Improving a minibinder against a bacterial ceramidase C-terminal domain protein

The target was a bacterial neutral/alkaline non-lysosomal ceramidase C-terminal domain-containing protein.

Target sequence: MFDDVPPGQHFGDVLTQPDATRSAGSSVRAVFRGGHPKNDFRTMGTFVKVQRQVGSSWVDVLDDHDWDTAYVWSREGVSYSRCTMERRIRRGTPASTYRLVQQGNWKNGWNGKVSAHTGTSRAFQVR

Starting binder sequence: EEIDWDLMLAWVRVGGRWRYFEYNLATQTSREIDLEAPNYVVVRSHPDIRLVFDEAAGAFRAVPR

Here is the predicted structure of the unmutated complex.
Amino acid sequence: MFDDVPPGQHFGDVLTQPDATRSAGSSVRAVFRGGHPKNDFRTMGTFVKVQRQVGSSWVDVLDDHDWDTAYVWSREGVSYSRCTMERRIRRGTPASTYRLVQQGNWKNGWNGKVSAHTGTSRAFQVR
Amino acid sequence: EEIDWDLMLAWVRVGGRWRYFEYNLATQTSREIDLEAPNYVVVRSHPDIRLVFDEAAGAFRAVPR
């Protein structure tokens, strides 16, 4: 499976930003431009992370090994990939600033090379 | 477009070939899929279980981590 993007787009682009504010107990969602997950399973990577802002830094707090965090791949048109990250925000999640990170690989149709991509959402508040 | 939170993708290499399955945690069953054919795939991992391929059954089952 080779990967491509629509004209004017790049792997890692954020197609749908999360809402700026979400409540604990609700879900948050973002959509990224990425590759087909078949190209990731040979490299065995984490597809999604949740980061929390701590001072001026961002720390990983959750990933797709958390049952309330899902990575969903969907086809767009013939050859494009939409990579959705959705997180069910548990009650009791600390009120803070978070962001969503999607990671994956894409396979070049010209030379067969597999390359990494990363998309990072805008920051959002959990209250 | 609602995510099915019971689904997990599983995969195994048998006889030099990759085989892909959709596992349903609620029904505790899996079905083999052609990963390139679906328009929609859910990728998740459970912190307390791992999926093990049972060759005799031709299916995945869940075991404690």
């Amino acid at each position: 499976m080779f990967d491509d993007v629509p004209p004017g787009q790049h792997f890692g682009d954020v197609l749908t930003q999360p809402d700026a504010t979400r409540s604990a107990g609700s879900s948050v969602r973002a959509v990224f431009r990425g590759g087909h997950p078949k190209n990731d399973f040979r490299t065995m990577g984490t597809f999604v992370k949740v980061q929390r802002q701590v001072g001026s830094s961002w720390v990983d707090v959750l990933d797709d090994h958390d049952w309330d965090t899902a990575y969903v791949w969907s086809r767009e048109g013939v050859s494009y990939s939409r990579c959705t990250m959705e997180r069910r925000i548990r009650r009791g999640t600390p009120a803070s600033t978070y962001r969503l990170v999607q990671q994956g690989n894409w396979k070049n149709g010209w030379n067969g090379k597999v390359s990494a991509h990363t998309g990072t959402s805008r920051a959002f508040q959990v209250r | 477009e609602e995510i099915d939170w019971d689904l997990m993708l599983a995969w195994v290499r048998v006889g030099g070939r990759w085989r892909y399955f959709e596992y349903n945690l609620a029904t505790q069953t899996s079905r083999e899929i052609d990963l390139e054919a679906p328009n929609y795939v859910v990728v998740r991992s459970h912190p307390d279980i791992r999926l093990v391929f049972d060759e005799a059954a031709g299916a995945f089952r869940a075991v404690p981590r």

All structures were computed, and every change in binding reflects how a structure prediction model scored the variant's interface, not a measurement.

Round 1. The starting binder served as the template for Y20F, in its second strand, where the tyrosine had rested against target K38. The replacement was predicted to be neutral. The phenylalanine lay against target F41 instead, suggesting that the hydroxyl added little in this setting. The template was kept.

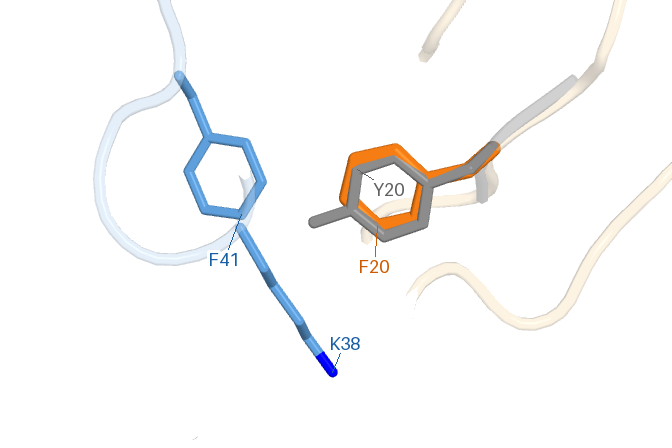
Y20F is shown with target K38 and F41, with the old side chain gray, the new one orange and target residues blue, as in all the close-ups. In every panel, a dashed line is a polar contact in that particular model; some don't hold up in repeat predictions, and the text doesn't count them.

Round 2. I3R/Y20M combined replacements at a binder loop isoleucine that touched target A70, V72 and E86, and at the tyrosine beside target K38. The pair was far inferior by the score and was discarded. The model could not place this variant reliably. A charged arginine may have suited the partly nonpolar patch poorly, or the loss of the ring may have mattered.

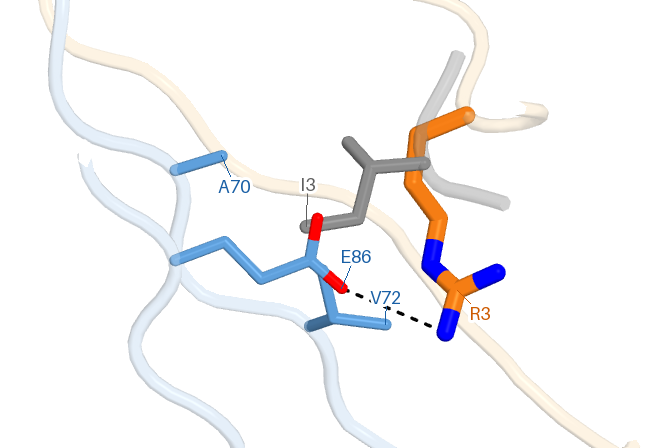
I3R is shown with target A70, V72 and E86.

Round 3. In E36D/V43F, the binder's loop residue E36 had touched target M1, formed a salt bridge with K38 and hydrogen bonded to R75 through its backbone. V43, in the binder's fourth strand, had contacted target F47 and paired with the backbone of Y71. The score hardly moved, so the template stood. The aspartate kept the salt bridge, and the phenylalanine additionally reached target P37 and F41. A backbone hydrogen bond from binder S45 to target D64 disappeared, perhaps offsetting the extra packing.

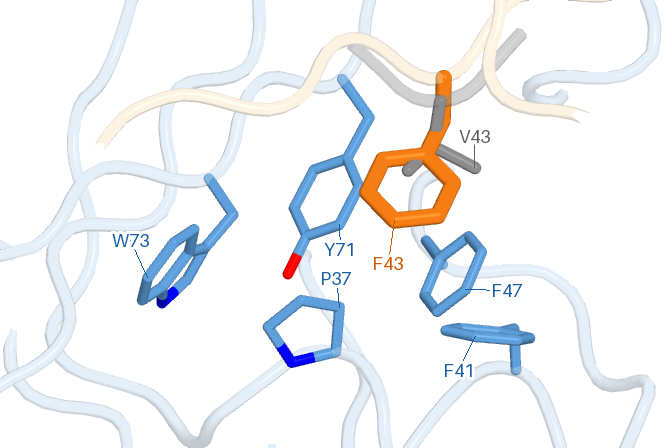
V43F is shown with target P37, F41, F47, Y71 and W73.

Round 4. A37D altered a binder loop alanine that only grazed target R75. The predicted effect was neutral, and the replacement was not retained. Although an acid near an arginine might seem attractive, the aspartate found no lasting partner on the target.

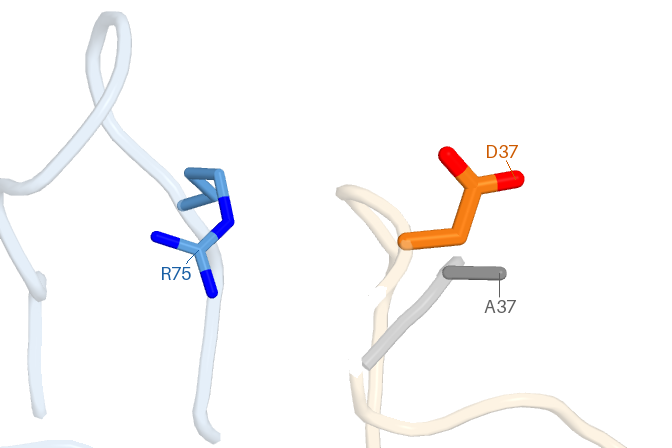
A37D is shown with target R75.

Round 5. I3L exchanged the binder isoleucine lying on target A70, V72 and E86 for its isomer. The variant was on a par with the template, which remained in place. Leucine still touched V72 and E86 but missed A70, so the exact branching of this nonpolar side chain seemed unimportant.

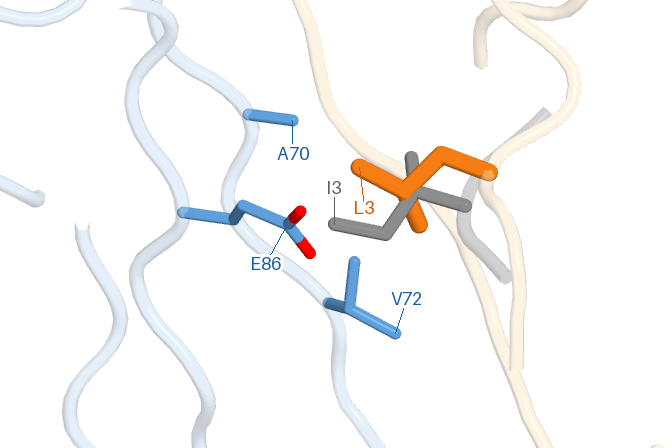
I3L is shown with target A70, V72 and E86.

Round 6. L25V/E36P/R44K changed three binder loop residues. L25 had touched target W67, E36 had formed the salt bridge with target K38, and R44 had contacted target W67 and A70, hydrogen bonding to the W67 backbone. Together they were predicted to be neutral and were not adopted. Valine and lysine both still reached W67, though the hydrogen bond was gone. Proline gave up the salt bridge but lay against target M1 and H36, which suggested that the charge pair was dispensable in this combination.

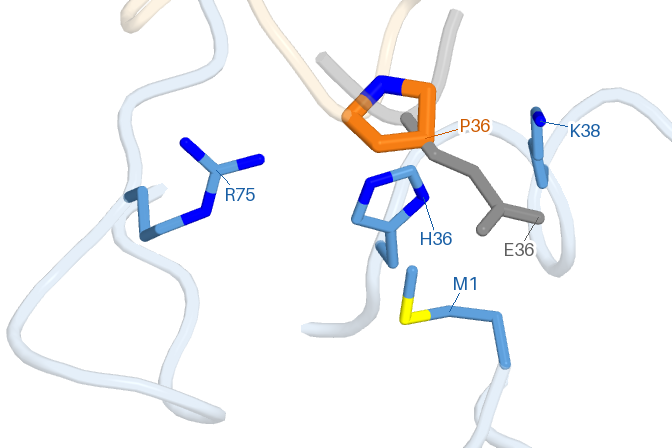
E36P is shown with target M1, H36, K38 and R75.

Round 7. W11L/L25Q replaced a tryptophan in the binder's first strand, which had no steady target contact, and the leucine against target W67. This variant was predicted to be strongly deleterious and was dropped. No dependable model of the complex emerged. The tryptophan may have supported the binder's own fold, or polar glutamine may have been a poor neighbor for the W67 ring.

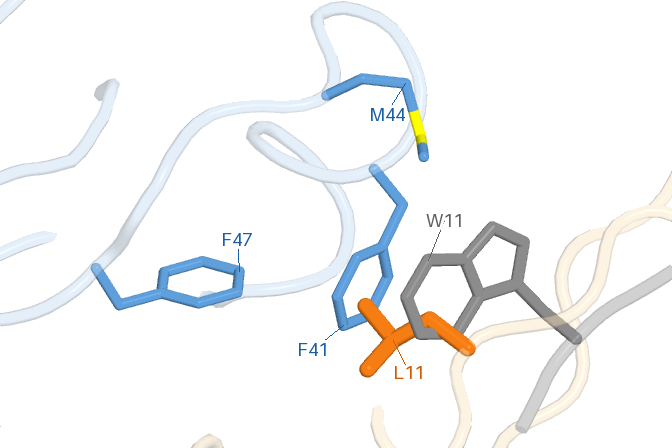
W11L, with the variant laid onto the template's pose, is shown with target F41, M44 and F47.

Round 8. I3V shortened the binder side chain that met target A70, V72 and E86. It made no appreciable difference to the score and was not kept. Like leucine, valine held on to V72 and E86, so a modest aliphatic group appeared sufficient.

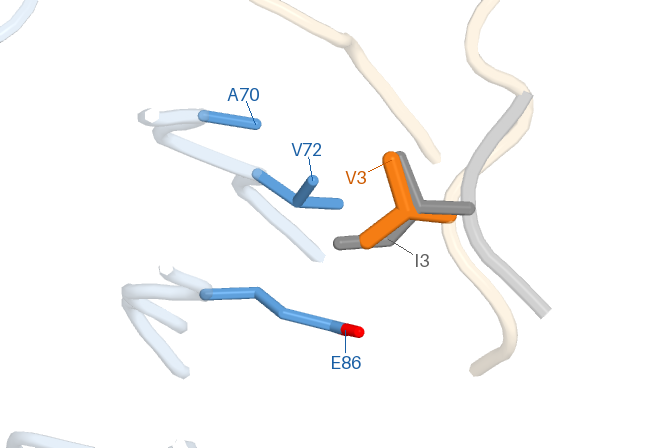
I3V is shown with target A70, V72 and E86.

Round 9. Y40E put an acid in the binder's fourth strand, where the tyrosine had leaned on target V72. The variant was far superior by the score and became the template. Glutamate still touched V72 and formed no salt bridge, so its own contacts did not explain the gain. Elsewhere, binder L35, V43 and P47 picked up target P37, F41 and D66, respectively, while binder M8 and L25 left target W67. Binder R44 also moved away from the like charge of target R88. The binder may have settled into a better overall fit.

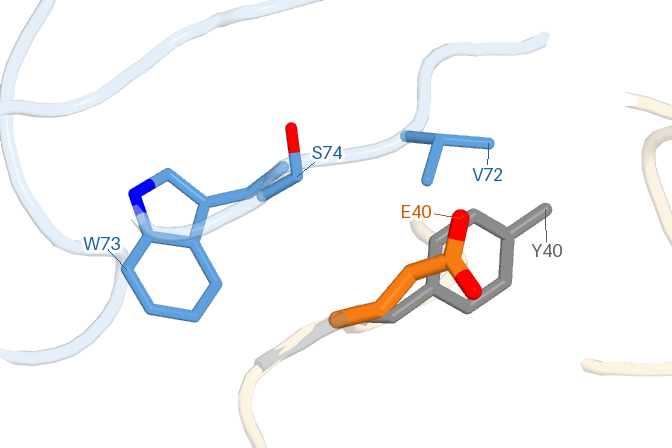
Y40E is shown with target V72, W73 and S74.

Round 10. E2P/V42S was made on the Y40E template. The binder's loop residue E2 had no regular partner, while V42, in the fourth strand, had sat against target V72. The pair was predicted to be deleterious and was set aside. Proline likewise made no steady contact, and serine only brushed target Y71 and V72. Lost nonpolar packing was a plausible cause, since serine is small and polar, though an effect of the proline could not be excluded.

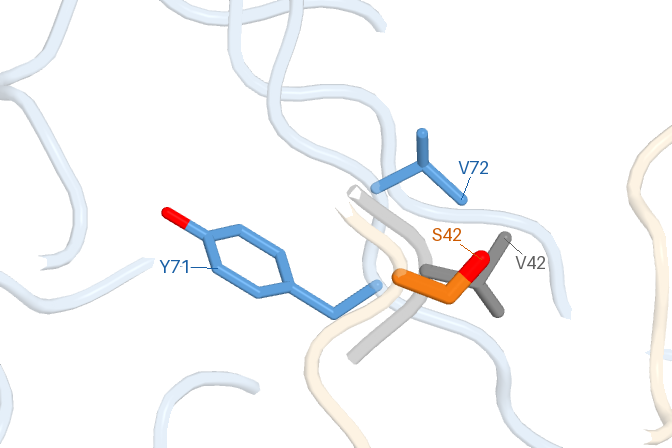
V42S is shown with target Y71 and V72.

Round 11. W5D/E36D/P47G involved three binder loop positions. W5 had spread across target D68, T69, A70 and R88, E36 had paired with target K38, and P47 had lain along target H65, D66 and W67. The variant scored far below the template and was rejected. D36 preserved the glutamate's contacts, but D5 and G47 scarcely reached the target. Removing two rings from around the target's W67 loop probably caused the loss, although their shares could not be separated.

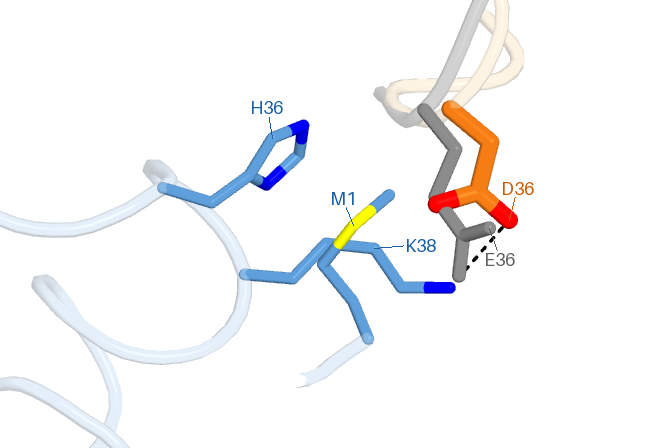
E36D is shown with target M1, H36 and K38.

Round 12. E36Y placed an aromatic ring where the binder's glutamate had touched target M1 and formed the salt bridge with K38. By the score it was inferior, and the template was unchanged. Tyrosine kept a hydrogen bond to K38 without the charge pairing, and several shifts seen with Y40E were reversed. Because proline had been tolerated here in round 6, the ring's bulk may have mattered more than the missing charge.

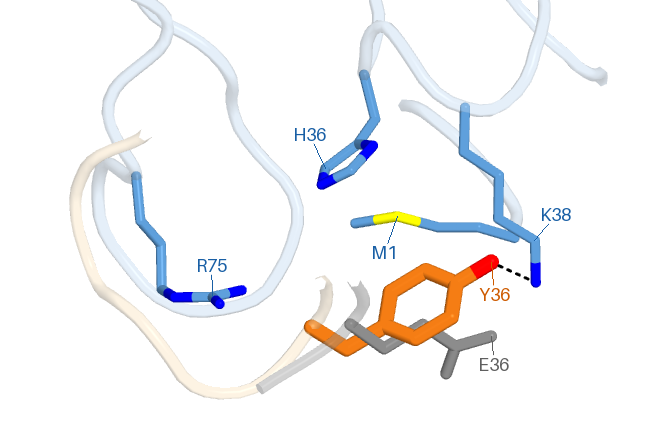
E36Y is shown with target M1, H36, K38 and R75.

Round 13. A37S/H46S/R65N replaced binder loop residues that had only fleeting contact with target R75, W67 and H65, respectively. The combination was predicted to be deleterious and was not carried forward. S46 actually gained contact with W67, S37 stayed marginal and N65 had no steady partner. Binder V43 lost target F41, but these small shifts offered no clear explanation.

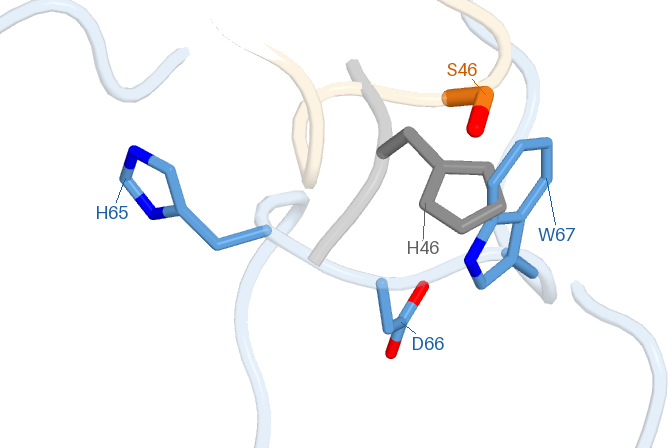
H46S is shown with target H65, D66 and W67.

Round 14. I3P changed the binder isoleucine, which in this template touched target V72 and E86. The replacement proved inferior by the score and was abandoned. Proline met A70 and E86 but missed V72, which both leucine and valine had retained. Binder E2 also came close to target E86, and binder R44 to target R88. Proline's restricted backbone may have cost useful packing while bringing like charges together.

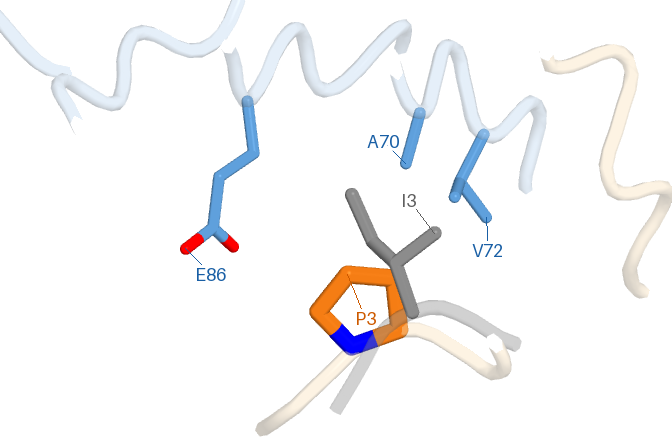
I3P is shown with target A70, V72 and E86.

Round 15. E36D/H46P shortened the binder acid paired with target K38 and replaced a loop histidine that barely reached target W67. The pair was predicted to be beneficial and joined Y40E in the template. D36 kept the same contacts, while P46 settled against W67. Binder R44 gained a hydrogen bond to the target's T69 backbone, and binder S45 gained one to target H65. Proline may have stiffened the loop in a favorable shape, although it was never tested alone.

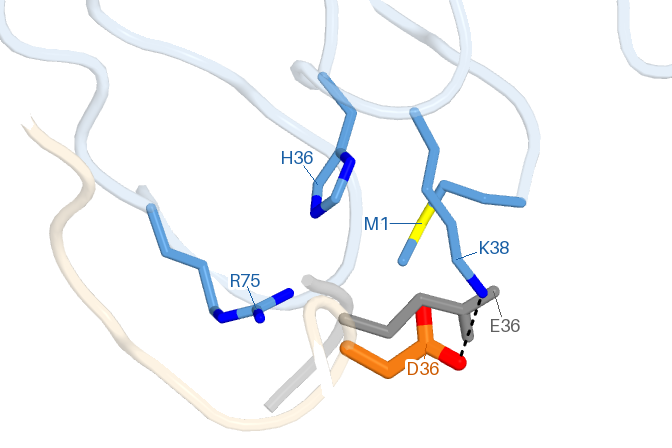
E36D is shown with target M1, H36, K38 and R75.

Round 16. In L9V/D36N/R44E, binder L9 in the first strand had grazed target P37, and D36 had held the salt bridge to target K38. Binder R44 had hydrogen bonded to the backbone of target W67 and T69. The predicted effect was strongly deleterious, and the template was retained. The model found no convincing placement for the variant. Glutamate cannot donate arginine's hydrogen bonds and might be repelled by this aspartate-rich target loop, but the other two replacements could also have contributed.

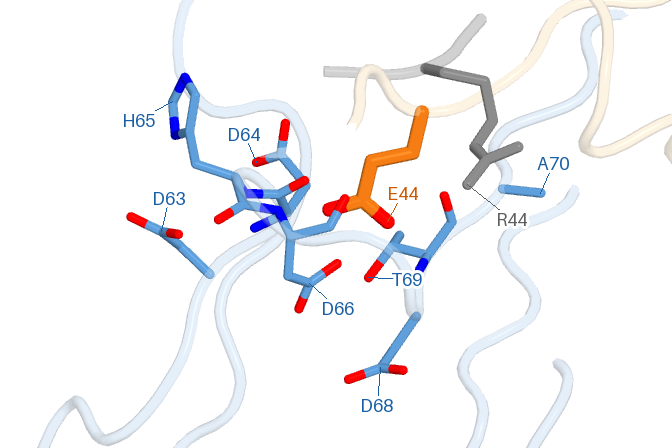
R44E, with the variant laid onto the template's pose, is shown with target D63, D64, H65, D66, D68, T69 and A70.

Round 17. V41I/D48M altered a valine in the binder's fourth strand, backbone-paired with target W73, and a loop aspartate that hydrogen bonded to target W67. The result was far inferior by the score and was not kept. Isoleucine maintained the contacts with W73, whereas methionine lost hold of the target, and binder L25 also left W67. A weakened grip on W67 was a likely reason, though the larger isoleucine may also have disturbed the fit.

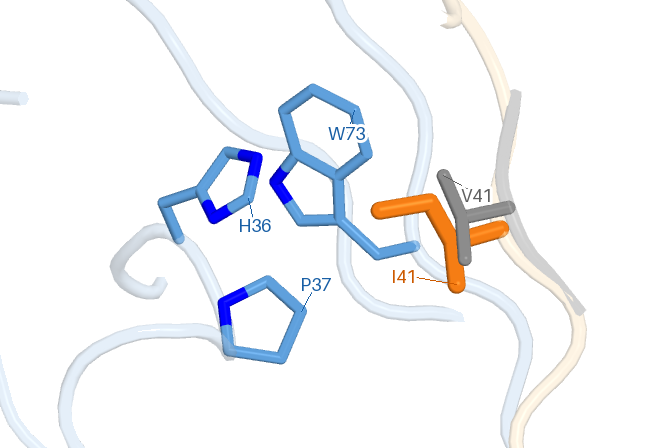
V41I is shown with target H36, P37 and W73.

Round 18. L25F/D36E enlarged the binder leucine on target W67 and lengthened the acid paired with target K38. The variant was predicted to be neutral, leaving the template as it was. Both new residues reproduced the old contacts. This suggested that either acid could serve at position 36, and that H46P had contributed more to the gain in round 15.

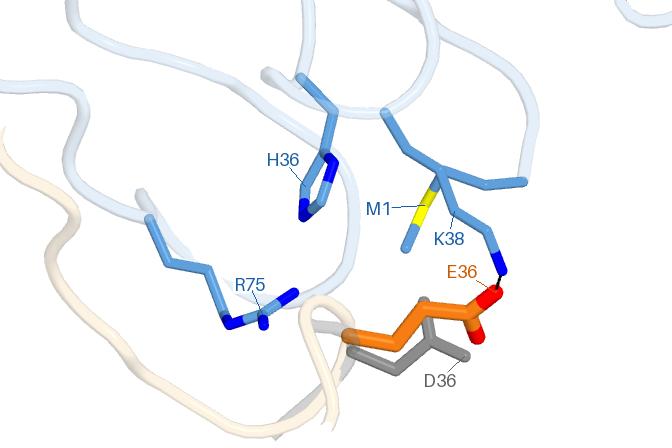
D36E is shown with target M1, H36, K38 and R75.

Round 19. P38V/N39D/V43Y changed two binder loop residues that had hydrogen bonded to target R75, along with the strand valine against target F47 and Y71. The variant was superior by the score and became the template. V38 kept its backbone hydrogen bond, D39 formed a salt bridge with R75, and Y43 added target F41 to its contacts. Charge pairing and aromatic packing may both have helped, but neither was isolated, and phenylalanine at position 43 had brought no gain alongside E36D.

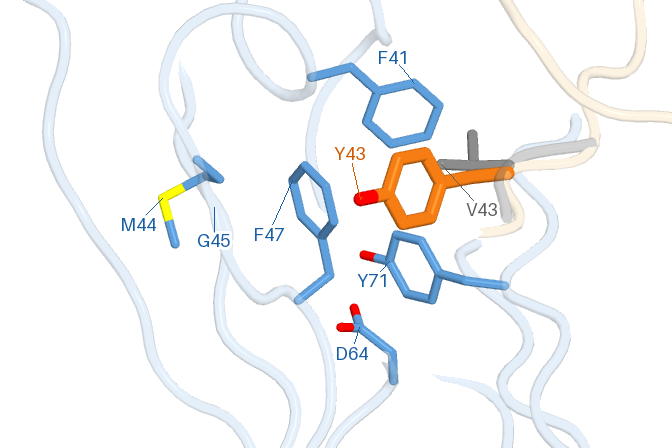
V43Y is shown with target F41, M44, G45, F47, D64 and Y71.

The best design overall carried E36D/P38V/N39D/Y40E/V43Y/H46P. It was far superior to the starting binder by the score, and its interface was predicted with confidence.

Final binder sequence: EEIDWDLMLAWVRVGGRWRYFEYNLATQTSREIDLDAVDEVVYRSPPDIRLVFDEAAGAFRAVPR

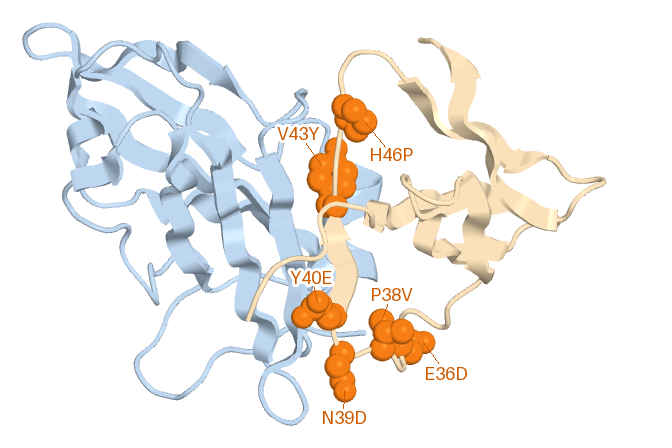
The whole final complex is shown with the target pale blue, the binder pale orange and the side chains that differ from the start as orange spheres.

The predictions favored a binder whose residues 39 to 43 paired with the backbone of target Y71, W73 and R75. Along this stretch, the preferred design had aspartate at 39 facing target R75, valines at 41 and 42, and tyrosine at 43 among target F41, F47 and Y71. Glutamate in place of tyrosine at 40 gave the clearest single gain. At binder position 36, either acid suited target K38, while tyrosine was disfavored.

Around target W67, the predictions favored a nonpolar residue at binder position 25, prolines at 46 and 47, aspartate at 48 and a basic residue at 44. The neighboring target strands were covered by binder W5 and an aliphatic residue at 3, where proline was best avoided. Variants that removed binder W5, W11, P47 or D48, made position 42 polar or reversed the charge at 44 all scored lower, though each carried other replacements, so these cautions remained tentative.